A nanobody against an acyl carrier protein, edit by edit

The target, an acyl carrier protein from Arcobacteraceae: MENVDKRVLKVLKSINSIGNFENSNNFLVDGLVDSLDIIRLITLLETEFEISINALDIVPENFDSINSIIKLINSKN

The starting binder, a nanobody: QVQLQESGGGLVQPGGSLRLSCAASGTIAGILAIGWYRQAPGKERELVASILRDGTIEYAESVEGRFTISRDNVKNTLYLQMNSLKPEDTAMYYCRDIWRNSWGQGTQVTVSS

Modelled complex:
Amino acid sequence: MENVDKRVLKVLKSINSIGNFENSNNFLVDGLVDSLDIIRLITLLETEFEISINALDIVPENFDSINSIIKLINSKN
Amino acid sequence: QVQLQESGGGLVQPGGSLRLSCAASGTIAGILAIGWYRQAPGKERELVASILRDGTIEYAESVEGRFTISRDNVKNTLYLQMNSLKPEDTAMYYCRDIWRNSWGQGTQVTVSS
Repeated sequence: MENVDKRVLKVLKSINSIGNFENSNNFLVDGLVDSLDIIRLITLLETEFEISINALDIVPENFDSINSIIKLINSKN
Repeated sequence: QVQLQESGGGLVQPGGSLRLSCAASGTIAGILAIGWYRQAPGKERELVASILRDGTIEYAESVEGRFTISRDNVKNTLYLQMNSLKPEDTAMYYCRDIWRNSWGQGTQVTVSS
């Protein structure tokens, strides 16, 4: 494993450097990212993990926590 | 919450064309992912075409080359231009804000000889 959780956290911190992502149960409810941030997050994840994120993947439950993002990456969309 | 209303459906002969419209009550440019779905009798809804906020467009293989999705950010309207229509395209067509899971009421397209 290439420390996927650390790589995801690094991407999140590049969007919001002061965000407490590690202790959040839901980034969207906690206001750590907004809708513009989600677009940038998608682009960064696609680049970092060499994956394709399609329209059907773009739902809140796939981007609201580190674990949710890891599950999306592992699904190889 | 964005409200969506479809229009432009109807009865058309095979080979014909229709243009569907989806009027959004809010700013369509701010929607992360928006698209057209269809549901034929006895089948599940399927994604036909979508536009992401950054302009990325996706089509189902069954409609690629025949359908064109577009949006007008000034009129807050999503369009689906349907050319070379086939009987298999007969379905209720829905506009959906994918991120918010908001659906329009649908507009019927019937392709019949």

The site comprised target residues L28, S35, L36, I38, I39, T43, E46, A55, L56, P60 and F63 in helices, and I53, N54, I58 and V59 in loops. The binder met this largely nonpolar surface with its loops CDR1, CDR2 and CDR3 and its framework residue L47. Numbering runs sequentially along each chain, with no antibody scheme. All structures and outcomes here are a model's predictions, plausible but never measured.

The first step examined S to D at position 50 (CDR2) and I to M at position 98 (CDR3) in the starting design. Predicted binding was greatly diminished. Binder S50 had grazed target A55, and binder I98 had rested against it. The variant had no reliable pose, so new contacts could not be read, though a charge beside this nonpolar spot may have been costly.

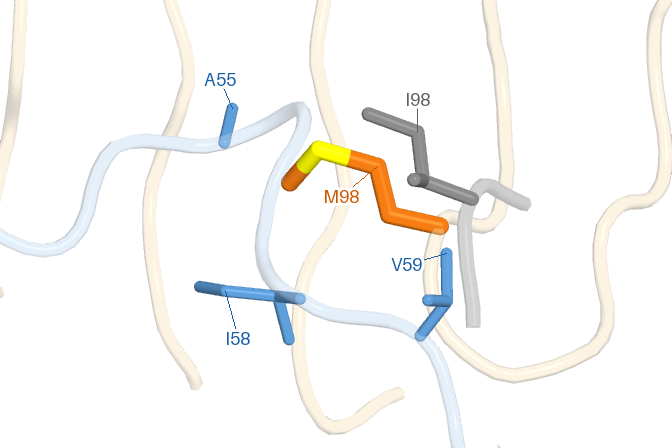
I to M at position 98 near target A55, I58 and V59, with the old side chain gray, the new one orange and target residues blue. Only one of the repeated predictions is pictured each time, with dashes for its possible hydrogen bonds; the description keeps to bonds found in a majority of the models.

Once L to G at position 32 (CDR1), R to K at position 53 (CDR2) and W to Y at position 99 (CDR3) were introduced, the modelled interaction weakened sharply. No convincing complex emerged. Binder L32 had covered target S35, I38 and I39, while binder W99 had spanned target L28, I38, I58, V59, P60 and F63. Shrinking both probably sacrificed hydrophobic packing.

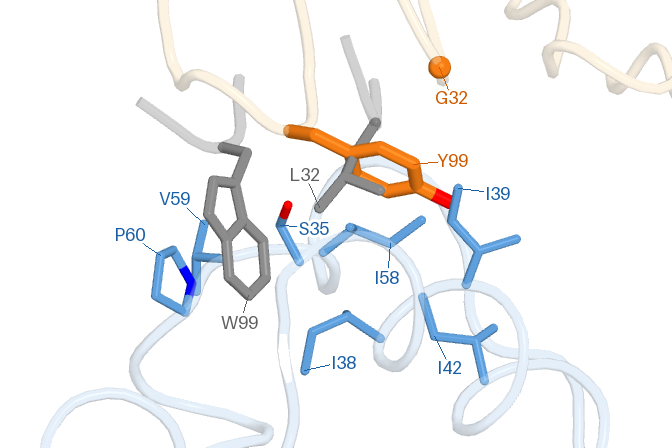
W to Y at position 99 and L to G at position 32, near target I38, I39 and P60.

With L to W at position 32, L to F at position 52 (CDR2) and W to M at position 99, predicted affinity fell steeply. Binder L52 had lain against target A55 and I58. All the replacements were hydrophobic, yet the pose became uncertain, suggesting that shape mattered as well as greasiness.

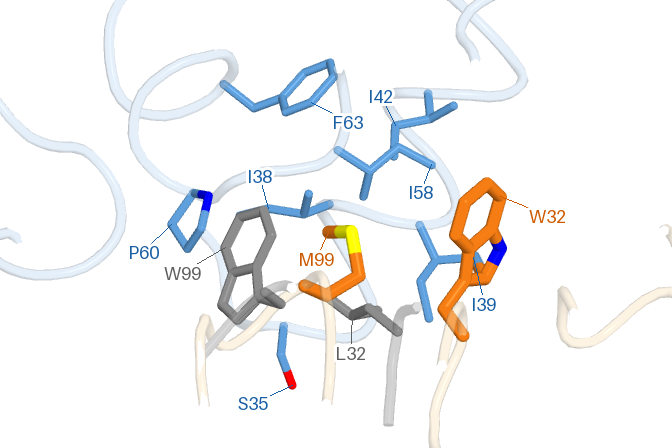
W to M at position 99 and L to W at position 32, near target I38, I39 and F63.

Engineering in S to G at position 50, L to F at position 52 and R to S at position 53 made a far looser predicted partner. Binder R53 had leaned on target L36 and I39. Losing that contact or crowding position 52 could have been responsible, but no dependable pose was available to decide.

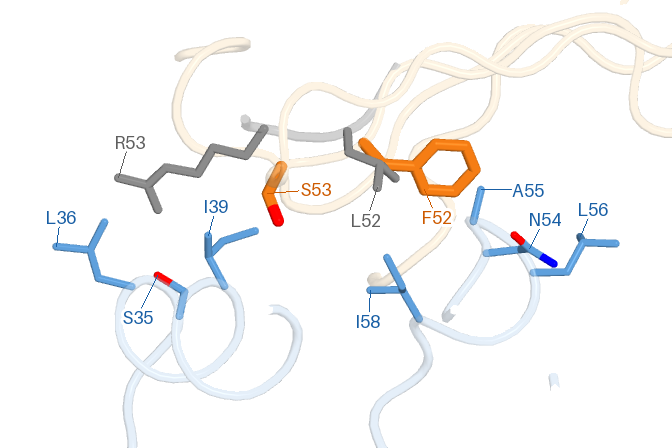
L to F at position 52 and R to S at position 53, laid onto the earlier pose near target L36, I39 and A55.

The next step examined R to A at position 53 and D to L at position 54 (CDR2). Predicted binding was greatly enhanced, and this design became the running best. Binder A53 kept the contact with target I39 but let go of target L36. Binder D54 had made no stable contact, whereas L54 also reached target I39. Elsewhere, binder A33 gained target A55 and binder L32 lost target S35. Replacing charged residues with nonpolar ones beside an isoleucine plausibly helped, since charges are costly to strip of water, but neither edit was tested alone.

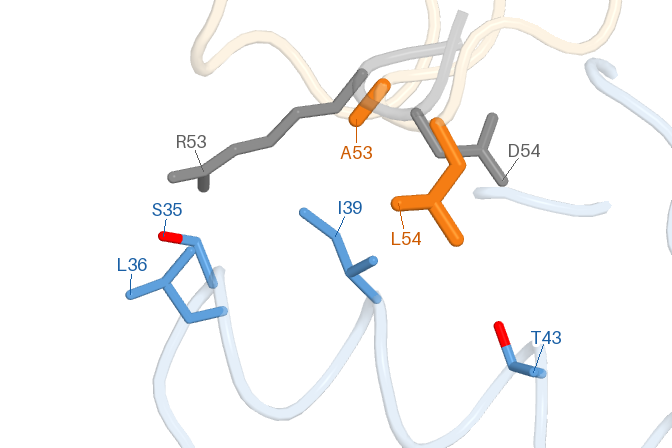
R to A at position 53 and D to L at position 54, near target L36, I39 and T43.

Once L to N at position 32, E to T at position 58 (CDR2) and W to R at position 99 entered this new running best, the computed interaction weakened drastically. Binder E58 had touched target N54 and hydrogen-bonded to the backbone of target A55. The variant could not be placed with confidence, perhaps because polar groups now faced the surface that leucine and tryptophan had covered.

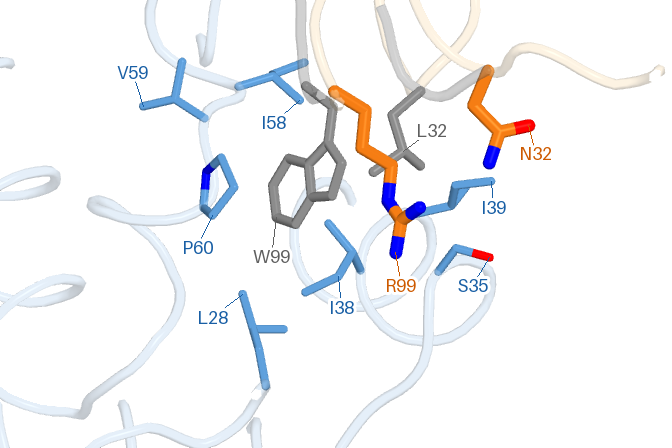
W to R at position 99 and L to N at position 32, laid onto the earlier pose near target L28, I38 and I39.

With A to L at position 33 (CDR1), L to K at position 52 and I to F at position 98, predicted affinity dropped a long way. The original residues had all touched target A55, and binder A33 and L52 also touched target I58. Larger side chains may have crowded this area, though the unresolved pose left the culprit unknown.

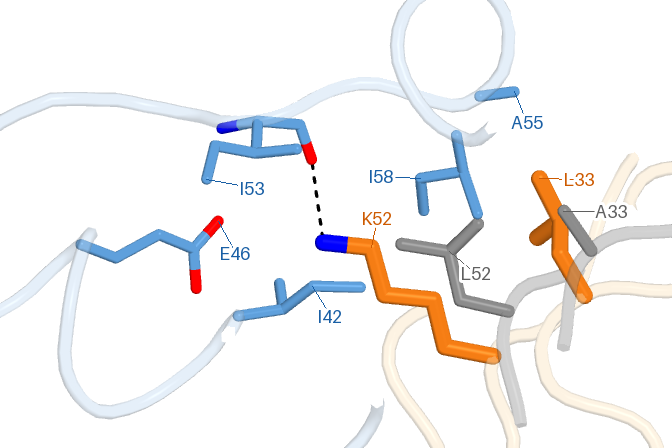
L to K at position 52 and A to L at position 33, near target E46, A55 and I58.

Building in S to D at position 50, L to E at position 52 and L to Q at position 54 gave a looser predicted partner. Binder D50 sat against target A55, E52 kept the leucine's contacts, and Q54 traded packing on target I39 for a hydrogen bond to target T43. Binder L47 lost target L56, and binder E58 lost its hydrogen bond. The added negative charges may have been unwelcome near nonpolar residues and target E46.

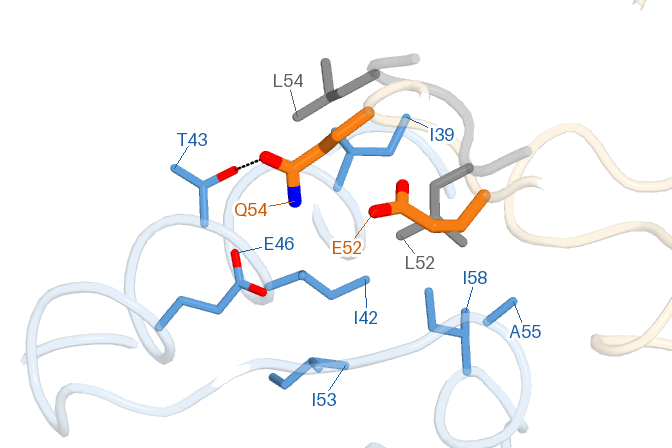
L to E at position 52 and L to Q at position 54, near target I39, T43 and E46.

Another step examined L to K at position 52, L to F at position 54 and E to T at position 58. Predicted binding was diminished. Binder K52 still lay along target A55 and I58, and added a salt bridge to target E46 and a hydrogen bond to the backbone of target I53. Binder F54 stayed on target I39, and binder I98 gained target L56, but binder T58 lost the glutamate's contacts. That loss, or the bulk of F54, may have outweighed the gains.

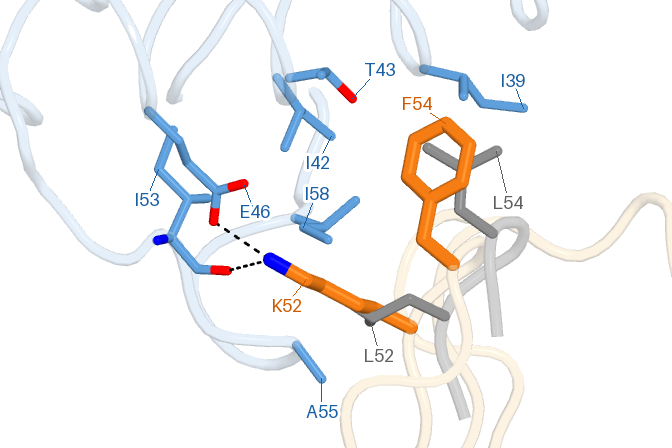
L to K at position 52 and L to F at position 54, near target I39, E46 and I53.

Once L to H at position 54 and W to I at position 99 were introduced, the modelled interaction weakened severely, leaving no trustworthy pose. Histidine is a more polar neighbor for target I39, and isoleucine probably could not span the patch under the tryptophan's broad rings.

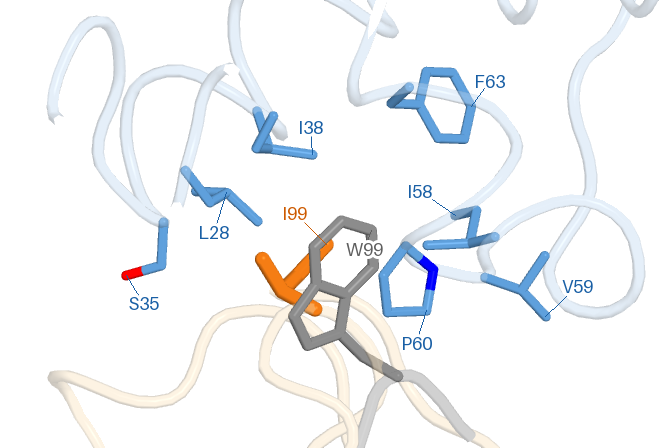
W to I at position 99, near target L28, I38, P60 and F63.

With A to V at position 53, I to F at position 98 and W to F at position 99, predicted affinity fell. Binder V53 stayed on target I39, and F98 reached target L56 as well as A55. Binder F99 held much of the tryptophan's patch and gained a backbone-to-backbone hydrogen bond with target I58, but missed target L28 and F63. Binder E58 also lost its contacts. The smaller ring seemed only a partial substitute.

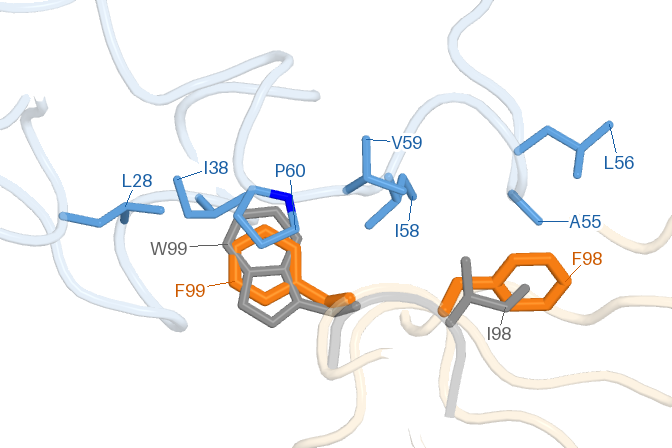
W to F at position 99 and I to F at position 98, near target L28, L56 and I58.

Engineering in L to F at position 32 and A to W at position 53 produced a much looser predicted partner, with no settled pose. Both original residues had touched target I39, so paired aromatic rings may have overfilled the space around it.

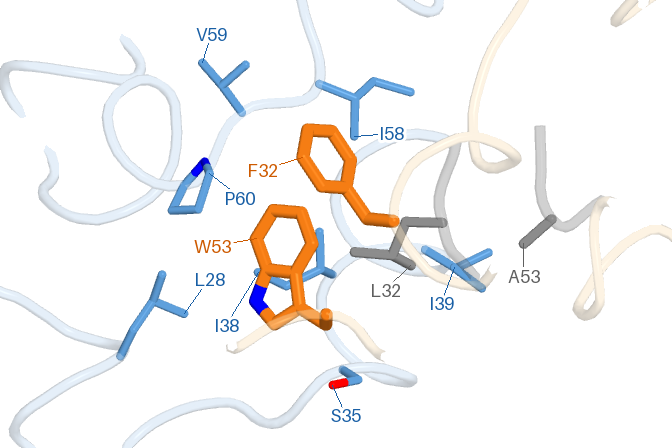
L to F at position 32 and A to W at position 53, near target S35, I38 and I39.

The following step examined A to F at position 33, E to L at position 58 and W to V at position 99. Predicted binding was greatly diminished, and the pose was unreliable. Phenylalanine may have crowded target A55 and I58, leucine lacked the glutamate's hydrogen-bonding group, and valine offered far less surface than tryptophan.

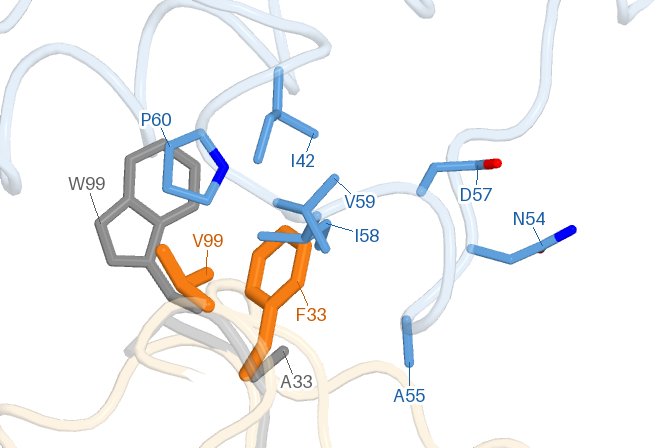
W to V at position 99 and A to F at position 33, laid onto the earlier pose near target A55, I58 and P60.

Once A to E at position 53, L to P at position 54 and E to S at position 58 were introduced, the computed interaction weakened dramatically. No credible complex remained to inspect. A charge had returned beside target I39, and proline, which restricts the backbone, may have distorted CDR2.

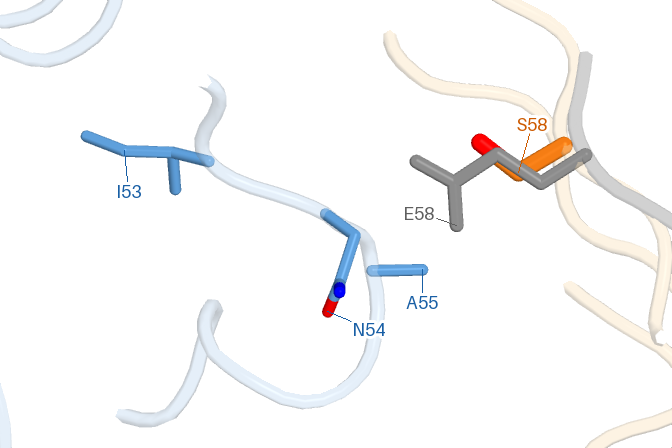
E to S at position 58, near target I53, N54 and A55.

With G to L at position 30 (CDR1), L to K at position 52 and L to S at position 54, predicted affinity rose, and these edits were carried forward. Position 30 made no lasting contact before or after, and binder S54 gave up target I39. Binder K52 again bridged to target E46 and bonded to the backbone of target I53, while its carbon chain lay along target A55 and I58. Lysine was the likeliest contributor, although its earlier appearances showed that the accompanying edits mattered.

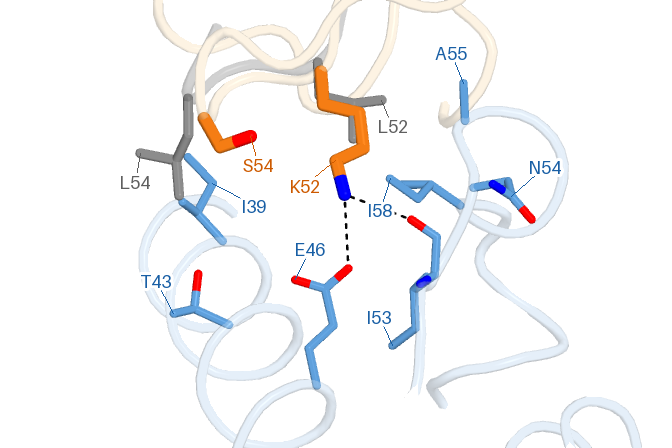
L to K at position 52 and L to S at position 54, near target I39, E46 and I53.

Building E to L at position 58, R to S at position 96 (CDR3) and W to Y at position 99 into that running best made a far looser predicted partner. Binder E58 had by then touched only target N54, and binder R96 had just brushed target L56. The tryptophan thus seemed the largest loss, though no firm pose could confirm it.

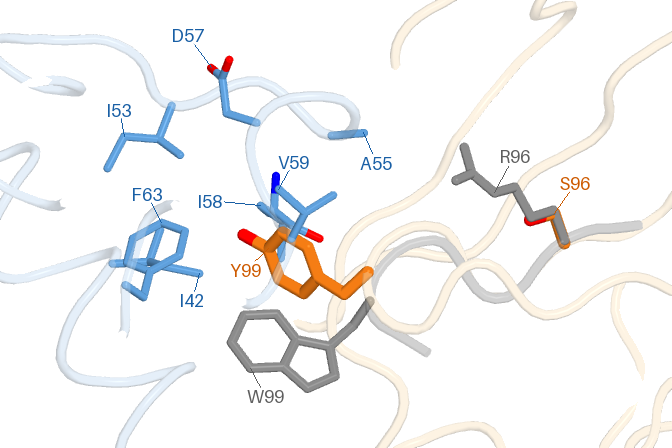
W to Y at position 99 and R to S at position 96, laid onto the earlier pose near target I58, V59 and F63.

A further step examined L to P at position 30, L to M at position 32 and E to G at position 58. Predicted binding was diminished. Binder P30 newly met target S35, L36 and I39. Binder M32 kept target I38 and I39 and gained S35, but lost the contact L32 had acquired with target I58. Binder G58 no longer reached target N54. With gains and losses mixed, the contacts did not clearly explain the decline.

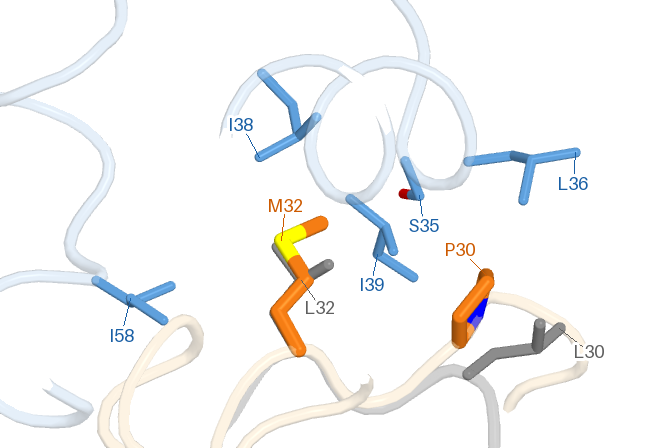
L to M at position 32 and L to P at position 30, near target S35, L36 and I58.

Once A to S at position 29 (CDR1), S to T at position 50 and S to L at position 54 were introduced, the modelled interaction strengthened, and the edits were kept. Position 29 had no consistent contact either way. Binder T50 packed against target A55, which serine had only grazed, and binder L54 regained target I39, while binder E58 slipped off target N54. The added nonpolar contact probably helped, though the credit could not be divided.

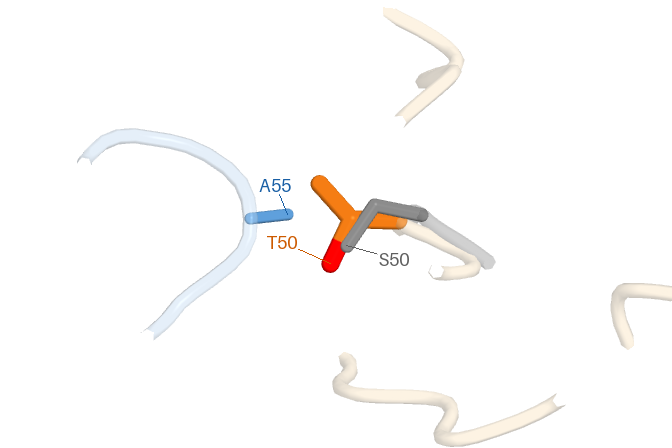
S to T at position 50, beside target A55.

That design was the best overall: QVQLQESGGGLVQPGGSLRLSCAASGTISLILAIGWYRQAPGKERELVATIKALGTIEYAESVEGRFTISRDNVKNTLYLQMNSLKPEDTAMYYCRDIWRNSWGQGTQVTVSS

It carried S29, L30, T50, K52, A53 and L54 and was predicted to bind far better than the start. In its confidently modelled interface, binder L30 also touched target L36.

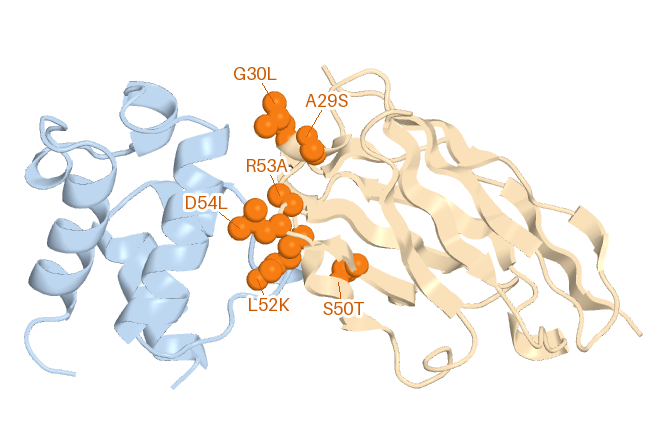
The whole final complex, with the target pale blue, the binder pale orange and side chains differing from the start as orange spheres.

The predictions favored a mostly nonpolar binder surface with one well-placed positive charge. Binder W99 covered the hydrophobic patch from target L28 to F63, and every variant replacing it fared worse, though always alongside other edits. Binder L32, A53 and L54 gathered around target I39. Small A33 and T50, with I98 and framework L47, covered target A55, L56 and I58. At binder position 52, lysine combined nonpolar packing with a salt bridge to target E46. Binder E58 was less clear: variants replacing it lost ground, yet its contacts had faded by the end. The predictions argued against shrinking binder position 99, adding bulk at 32, 33 or 53, and placing acidic side chains at 50 or 52 to 54.